An arginine rises from one strand of the target, a SmpA/OmlA domain-containing lipoprotein from Thalassospira, offering a positive charge among aromatic and aliphatic neighbors. A nanobody was modelled against this surface and then edited, each mutant being built on and compared with the best design so far, the baseline. All structures and effects on binding described here were computed, and none was measured.

Target sequence: MPPHVKAIIAPLLAILLISCDDGTGYYREKINELVPIGTTEQVTLEEVTGIGWIYTYDPLDNSYLVYDPKQNENTFVRVGIKIYLDDQRKVKNINIRSFANFM

Starting nanobody: QVQLVESGGGLVQPGGSLRLSCAASGSISRLILMGWYRQAPGEQRESVASMSIDGLTNYADSVKGRFTISRDNAKNTVALQMNSLKPEDTAVYYCHALDFYDWDMKDYWGQGTQVTVSS

Predicted starting complex, target first:
């Protein structure tokens, strides 16, 4: 197993249960670069799909859930990104969370 | 709790085809993503194909053009049509689903089904 970046998210179940790395850093840096506050809906979806990520609309809070479909290959956390739109359909806020990914 | 039940694995000759199926049941909220991973002995588990609830697909480069994912949202099922199978496709294939509710995401995995491509 590669010990470099993926070793930070260590694959051993017992060790990984005590890990403090939430896995969000890469995703936070990437999404803020691609989709600054005020970005239009169209550009947002183009940027997201352009790097191979997927999206789904959540009408309950006028947001897009954005997700890297390949992130689980070597991680013990799953990262989700919520991109909230204002009434003019421009990005107003981005929230990022990590979730435990157990087999 | 969501349960995933896979079917369709087996032994096939190179160049052959198989169709994997997976059905989700239980306390389902919103399966925003369903798909397939595979793992060969001594290797890391890898994403093969996935489809969002809105129909957006993603494929591993090694399977593009040969594998087709499909999904029935009403039945909460996902299928993988695997054509032009090669020995390197030999692996245990796992159904994966991502359930979403109230800004919480939970992964579910099937028990796996063996696919063996050998003459």
């Amino acid at each position: 197993m590669p010990p470099h970046v993926k070793a930070i998210i260590a694959p051993l179940l017992a060790i990984l249960l005590i890990s403090c790395d939430d896995g969000t850093g890469y995703y936070r840096e990437k999404i803020n670069e691609l989709v600054p506050i005020g970005t239009t809906e169209q550009v947002t979806l183009e940027e997201v799909t352009g790097i191979g990520w997927i999206y789904t609309y959540d009408p309950l809070d006028n947001s897009y859930l954005v997700y890297d479909p390949k992130q689980n290959e070597n991680t013990f956390v799953r990262v989700g990104i919520k991109i909230y739109l204002d009434d003019q359909r421009k990005v107003k806020n981005i929230n990022i969370r990590s979730f435990a990914n157990f087999m | 709790q969501v349960q995933l039940v896979e079917s369709g694995g087996g032994l096939v000759q190179p160049g052959g085809s198989l169709r994997l199926s997976c059905a989700a049941s239980g306390s389902i909220s919103r399966l925003i993503l369903m798909g397939w991973y595979r793992q060969a002995p001594g290797e890391q588990r890898e994403s093969v194909a996935s489809m969002s609830i809105d129909g957006l697909t993603n494929y591993a480069d090694s399977v593009k053009g040969r594998f087709t994912i499909s999904r029935d949202n009403a039945k909460n099922t996902v299928a993988l049509q695997m054509n032009s199978l090669k020995p390197e496709d030999t692996a245990v294939y796992y159904c994966h689903a991502l359930d979403f509710y109230d800004w919480d995401m939970k992964d579910y995995w099937g028990q796996g089904t063996q696919v063996t491509v050998s003459s």

Numbering runs sequentially along each chain, and every edit refers to the nanobody. At the start, its CDR1 and CDR2 lay over target Ile54, Tyr55 and Thr56, while CDR3 stretched from that arginine, Arg78, across to target Lys82 and Arg97.

The first mutant was L56R/D107N. Leu56 in CDR2 had rested on target Ile54 and Tyr55, and Asp107 in CDR3 had formed a salt bridge with target Arg78. It scored below the starting design. Arg56 kept only Tyr55, and Asn107 still touched Arg78 but had no charge to pair with it. Either loss could have been responsible.

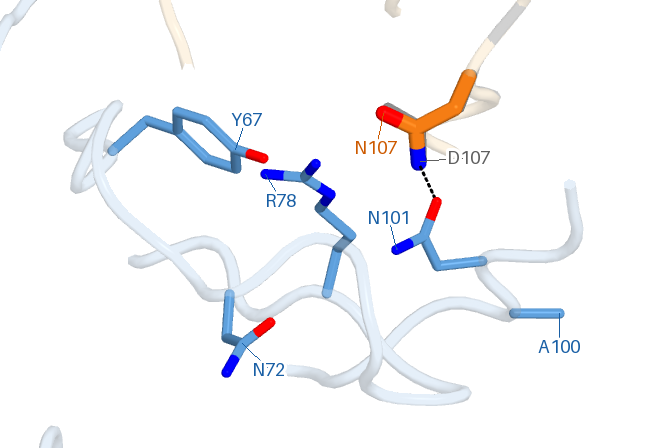
D107N beside target Tyr67, Asn72 and Arg78, with the old side chain gray, the new one orange and target residues blue. These views use one predicted model apiece and draw its polar contacts as dashes; the description keeps to bonds found in a majority of the models.

H96N/W103Y changed a histidine hydrogen-bonded to target Arg78 and a tryptophan spread over target Leu65, Gly80, Ile81, Lys82, Arg97 and Phe99. The modelled interface deteriorated. Asn96 preserved the hydrogen bond, whereas Tyr103 held only a backbone hydrogen bond to Arg97. The smaller ring probably could not cover the same surface.

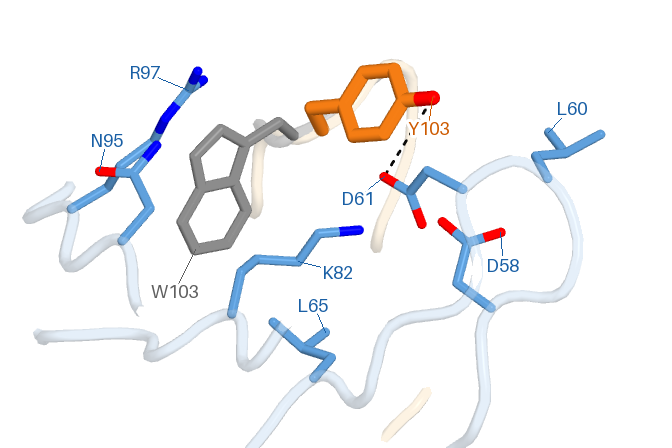
W103Y with target Leu65, Lys82, Asn95 and Arg97.

In F100L/D104P, Phe100 had leaned on target Leu65 and Asp104 had only grazed target Phe99. The pair was computed to be unfavorable, and no reliable binding pose emerged. Proline may have distorted CDR3, or leucine may have replaced the ring poorly.

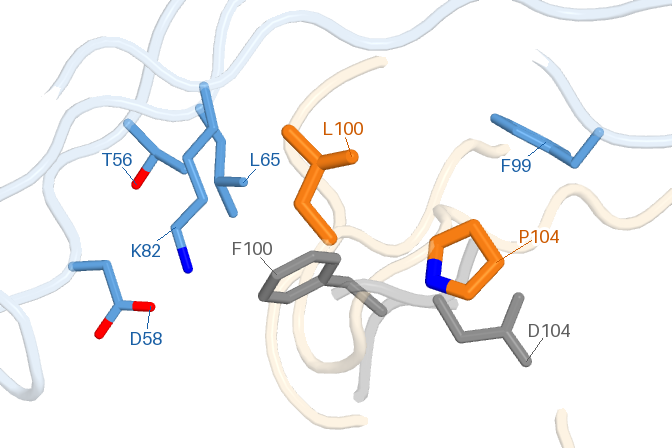
F100L and D104P near target Asp58, Leu65, Lys82 and Phe99.

D54N/M105F replaced an aspartate hydrogen-bonded to target Thr56 and a methionine lying against target Leu65, Arg78 and Phe99. This mutant came out ahead in the prediction and became the baseline. Asn54 shifted to target Tyr55, while Phe105 settled among target Tyr67, Arg78, Gly80 and Phe99. A flat ring plausibly suits the space over a glycine flanked by aromatics, though the credit cannot be divided between the edits.

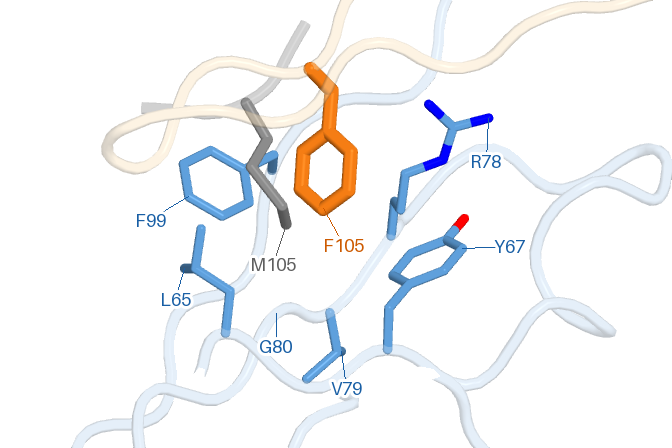
M105F among target Leu65, Tyr67, Arg78, Gly80 and Phe99.

S52Y/W103K altered Ser52, which sat against target Ile54, and Trp103, which now covered target Gly80, Ile81, Lys82, Asn95, Arg97 and Phe99. It scored far below the baseline and could not be placed with confidence. Tyrosine may have been too bulky, and lysine would bring positive charge toward Lys82 and Arg97.

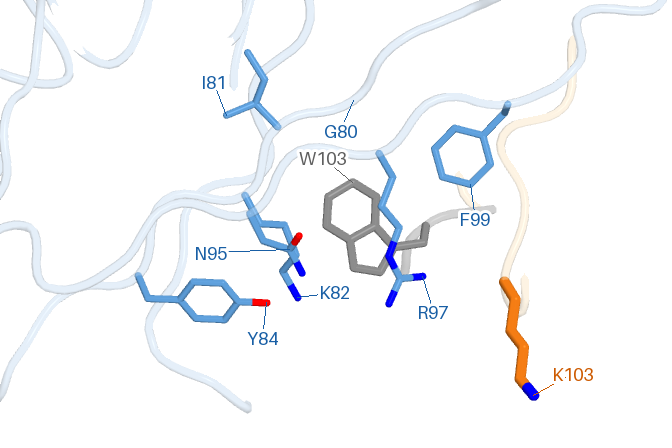
W103K laid onto the baseline's pose, with target Gly80, Lys82, Arg97 and Phe99.

N54S/W103K paired the same tryptophan edit with a change to Asn54, the neighbor of target Tyr55. By the score it was greatly inferior, again without a dependable pose. The shared lysine was the natural suspect, since it both removed a broad ring and faced like charges.

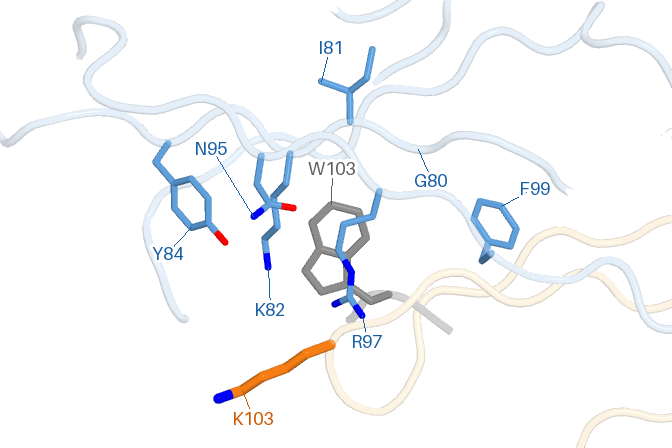
W103K with target Gly80, Lys82, Asn95, Arg97 and Phe99.

Next came L98Y/Y101F, at a leucine touching target Tyr67 and a tyrosine just brushing target Leu60. The prediction put it behind. Tyr98 kept Tyr67 and hydrogen-bonded to target Asn72 and Arg78, but Phe101 had no lasting contact and the nanobody's Phe105 lost Arg78. The new bonds may have come at the expense of existing packing.

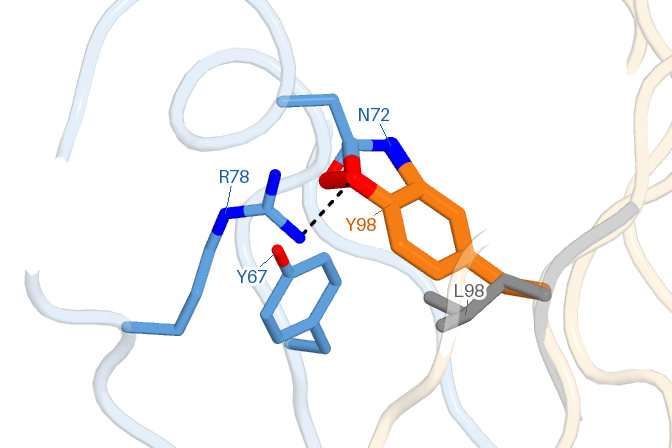
L98Y beside target Tyr67, Asn72 and Arg78.

I32Y/L33I moved to CDR1, where Ile32 lay along target Ile54, Tyr55 and Thr56, and Leu33 also met Ile54. The computed effect was strongly unfavorable, with no trustworthy pose. A large ring or a shifted branch point might have spoiled a close fit against this strand.

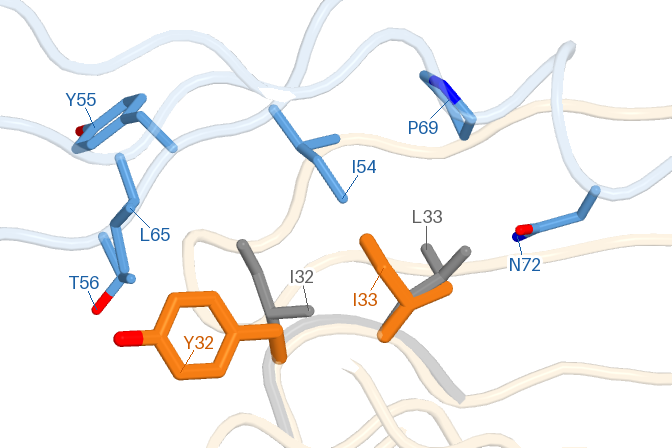
I32Y and L33I laid onto the baseline's pose, near target Ile54, Tyr55, Thr56 and Leu65.

I53V/F100Y trimmed an isoleucine at the fringe of target Tyr55 and added a hydroxyl to the ring resting on target Leu65 and Gly80. The modelled interface improved greatly, and both edits entered the baseline. Tyr100 stayed on Leu65 and hydrogen-bonded to target Asp58 and Lys82, while the nanobody's Tyr101 and Asp102 settled against target Leu60. Val53 remained peripheral. A hydroxyl can both donate and accept hydrogen bonds, making it the likelier source of the gain, although it was not tried alone.

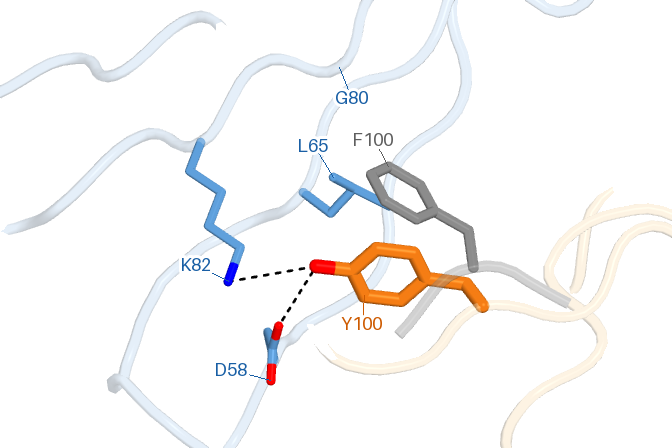
F100Y with target Asp58, Leu65, Gly80 and Lys82.

Y100I/F105V exchanged that tyrosine along with Phe105, then in contact with target Leu65, Tyr67, Arg78, Gly80 and Phe99. It scored below the new baseline. Ile100 kept Leu65 without the hydrogen bonds, and Val105 reached only Tyr67 and Phe99. The shorter side chains apparently covered too little, even though the nanobody's Trp103 picked up extra packing.

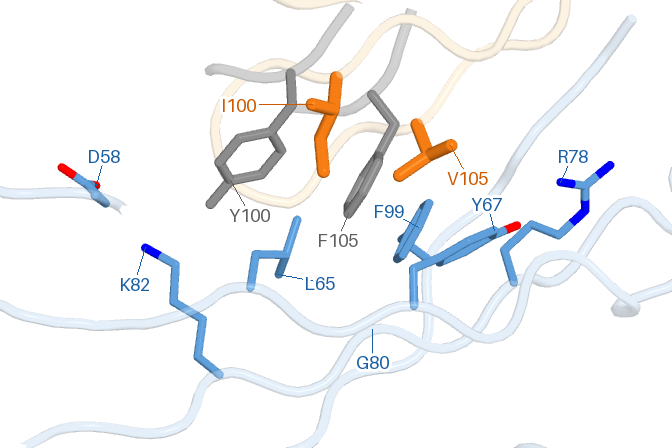
F105V and Y100I among target Asp58, Leu65, Tyr67, Arg78, Lys82 and Phe99.

V53I/D107E restored isoleucine at the edge of target Tyr55 and Thr56 and lengthened the acid paired with target Arg78. This came out far behind in the prediction. Glu107 kept the salt bridge and added a hydrogen bond to target Asn101, and Ile53 stayed peripheral, but the nanobody lost its contacts with target Leu60, and its Phe105 left Arg78. The contacts do not explain so large a drop, and Val53 may have mattered more than it appeared to.

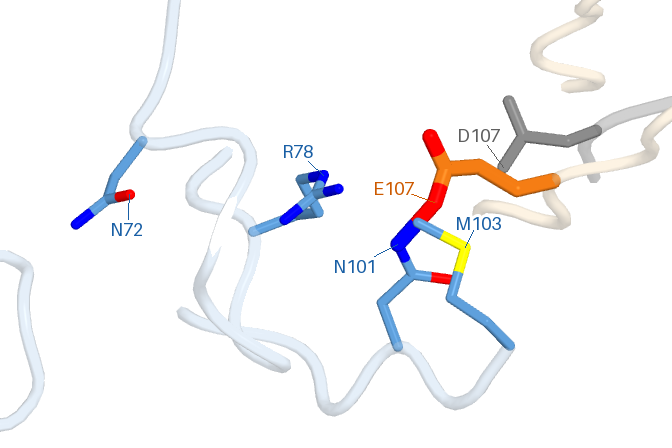
D107E near target Asn72, Arg78, Asn101 and Met103.

N54D/Y100F reverted both the asparagine on target Tyr55 and the tyrosine bonded to target Asp58 and Lys82. The mutant was far inferior by the score. Asp54 made only glancing contact, and Phe100 retained Leu65 but could form neither hydrogen bond. That fitted an important hydroxyl, without clearing the aspartate.

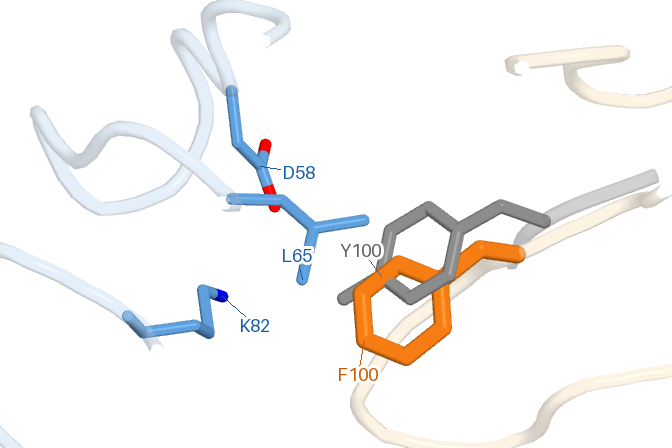
Y100F beside target Asp58, Leu65 and Lys82.

N58S/Y101S shortened Asn58, which scarcely reached target Lys70, and Tyr101, which lay on target Leu60. The score was essentially unchanged, and the baseline stayed. Neither serine held a contact, and the nanobody's Tyr100 lost its bond to target Asp58 while keeping Lys82. These lost contacts seemed to contribute little.

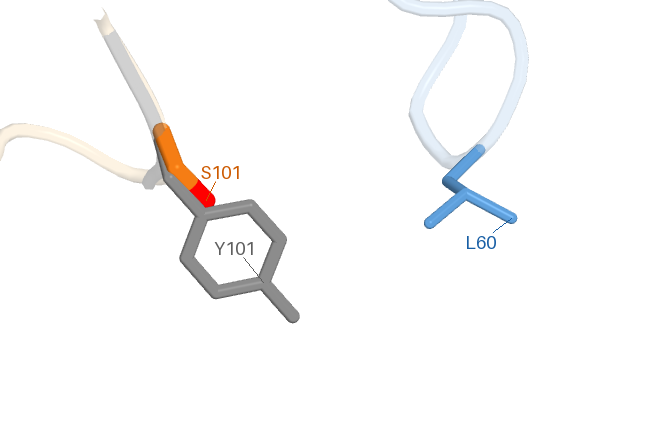
Y101S next to target Leu60.

With L98I/Y101W, the edits fell on the leucine against target Tyr67 and, again, the tyrosine on target Leu60. The prediction was about level with the baseline, which was retained. Ile98 kept Tyr67, while Trp101 found no stable partner. Either aliphatic shape appeared adequate at position 98, and position 101 seemed indifferent to size.

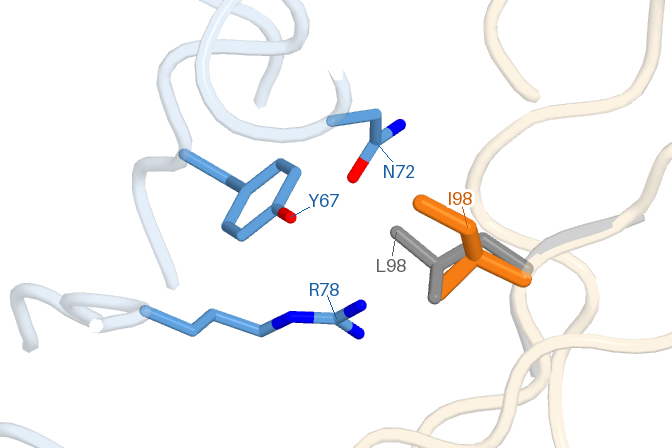
L98I with target Tyr67, Asn72 and Arg78.

I32L/F105D changed the isoleucine on target Ile54 and Thr56 and the ring between target Tyr67 and Phe99. It was computed to be highly unfavorable, and the pose was uncertain. Burying a carboxylate in a largely nonpolar site would be costly even with target Arg78 nearby, though Leu32 may also have fitted badly.

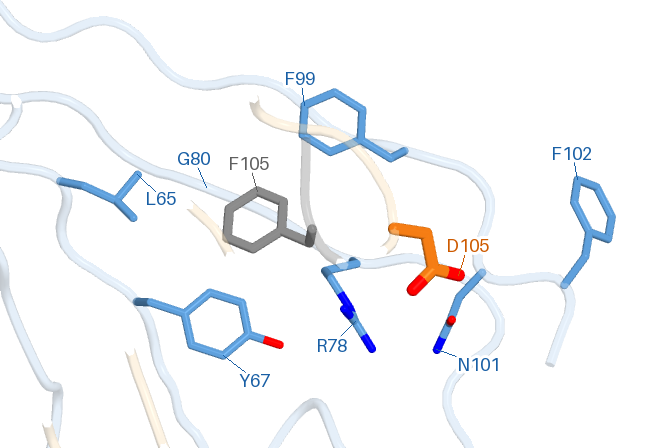
F105D laid onto the baseline's pose, among target Leu65, Tyr67, Arg78, Gly80 and Phe99.

Y100F/Y101F removed the hydroxyls from Tyr100, bonded to target Asp58 and Lys82, and Tyr101, on target Leu60. The modelled interface deteriorated sharply. Phe100 kept only Leu65, and Phe101 drifted out of steady contact. Because position 101 had tolerated serine and tryptophan, the hydroxyl at 100 was probably the costly loss.

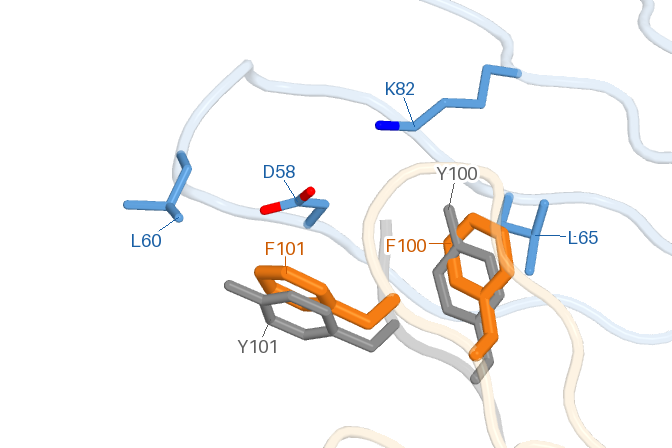
Y100F and Y101F near target Asp58, Leu60, Leu65 and Lys82.

S52Y/Y100L enlarged the serine against target Ile54 and replaced the tyrosine spanning target Asp58, Leu65 and Lys82. It scored far below the baseline and yielded no convincing pose. Each edit had already appeared in a mutant that could not be placed, so crowding at 52 and lost bonding at 100 were both plausible.

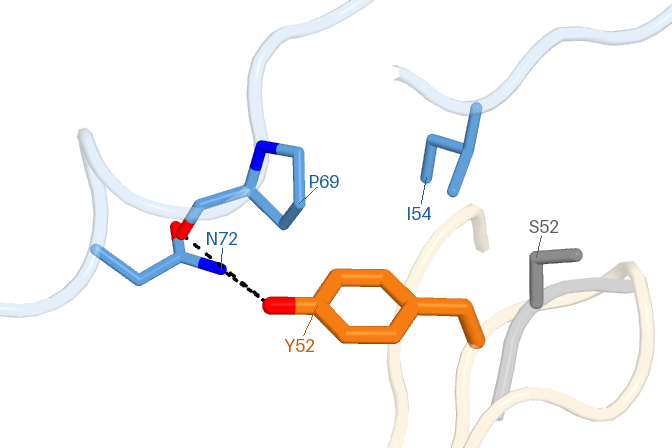
S52Y beside target Ile54, Pro69 and Asn72.

R30K/L56I involved Arg30, which touched target Thr56 and hydrogen-bonded to the backbone of target Tyr57, and Leu56, on target Ile54. The computed result was roughly a tie, leaving the baseline in place. Lys30 bonded to Thr56 instead, and Ile56 met target Thr49, Ile54 and Tyr55. Similar side chains apparently did similar work.

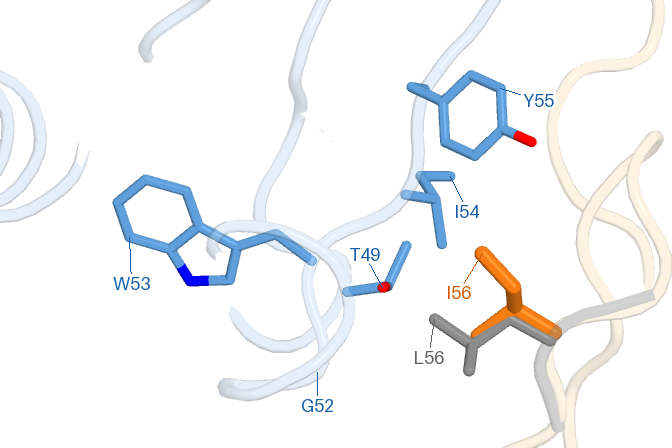
L56I with target Thr49, Ile54 and Tyr55.

Y100G/F105L took away the tyrosine bonded to target Asp58 and Lys82 and the ring covering target Leu65, Tyr67, Arg78, Gly80 and Phe99. The prediction placed it far behind. Gly100 made no steady contact, Leu105 kept only Leu65 and a backbone hydrogen bond to Arg78, and the nanobody's Asp102 came close to target Asp61. Lost packing and bonding, perhaps with repulsion between the acids, likely explained the fall.

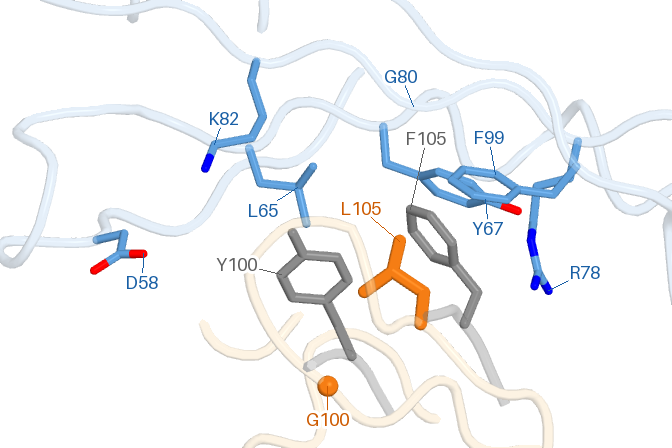
F105L and Y100G among target Asp58, Leu65, Tyr67, Arg78, Lys82 and Phe99.

The best design overall carried I53V/D54N/F100Y/M105F. It scored far above the start, and its interface was predicted with confidence.

Final nanobody: QVQLVESGGGLVQPGGSLRLSCAASGSISRLILMGWYRQAPGEQRESVASMSVNGLTNYADSVKGRFTISRDNAKNTVALQMNSLKPEDTAVYYCHALDYYDWDFKDYWGQGTQVTVSS

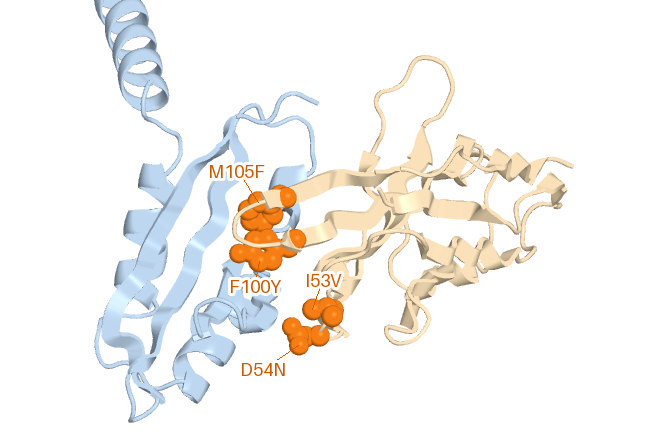
The final complex, with the target pale blue, the nanobody pale orange and the side chains that differ from the start as orange spheres.

For this target, the predictions favor an aromatic CDR3 laid across the strands. Position 100 wants a tyrosine that rests on target Leu65 and hydrogen-bonds to target Lys82, with the bond to target Asp58 apparently more dispensable. Position 103 favors tryptophan over target Gly80, Lys82, Asn95, Arg97 and Phe99, and position 105 favors phenylalanine among target Leu65, Tyr67, Arg78 and Phe99. Aspartate at 107 pairs with target Arg78, and leucine or isoleucine at 98 covers target Tyr67. Around target Ile54, Tyr55 and Thr56, the favored arrangement keeps the nanobody's Ile32, Leu33, small Ser52, Val53 and Asn54, with an aliphatic residue at 56.

Nanobody positions 58 and 101 look permissive, and 30 accepts lysine. Since edits always came in pairs, individual blame is inferred, but the predictions argue against lysine at 103, aspartate at 105, bulky rings at 32 or 52, shrinking the rings at 100, 103 and 105, and giving up the hydroxyl of Tyr100.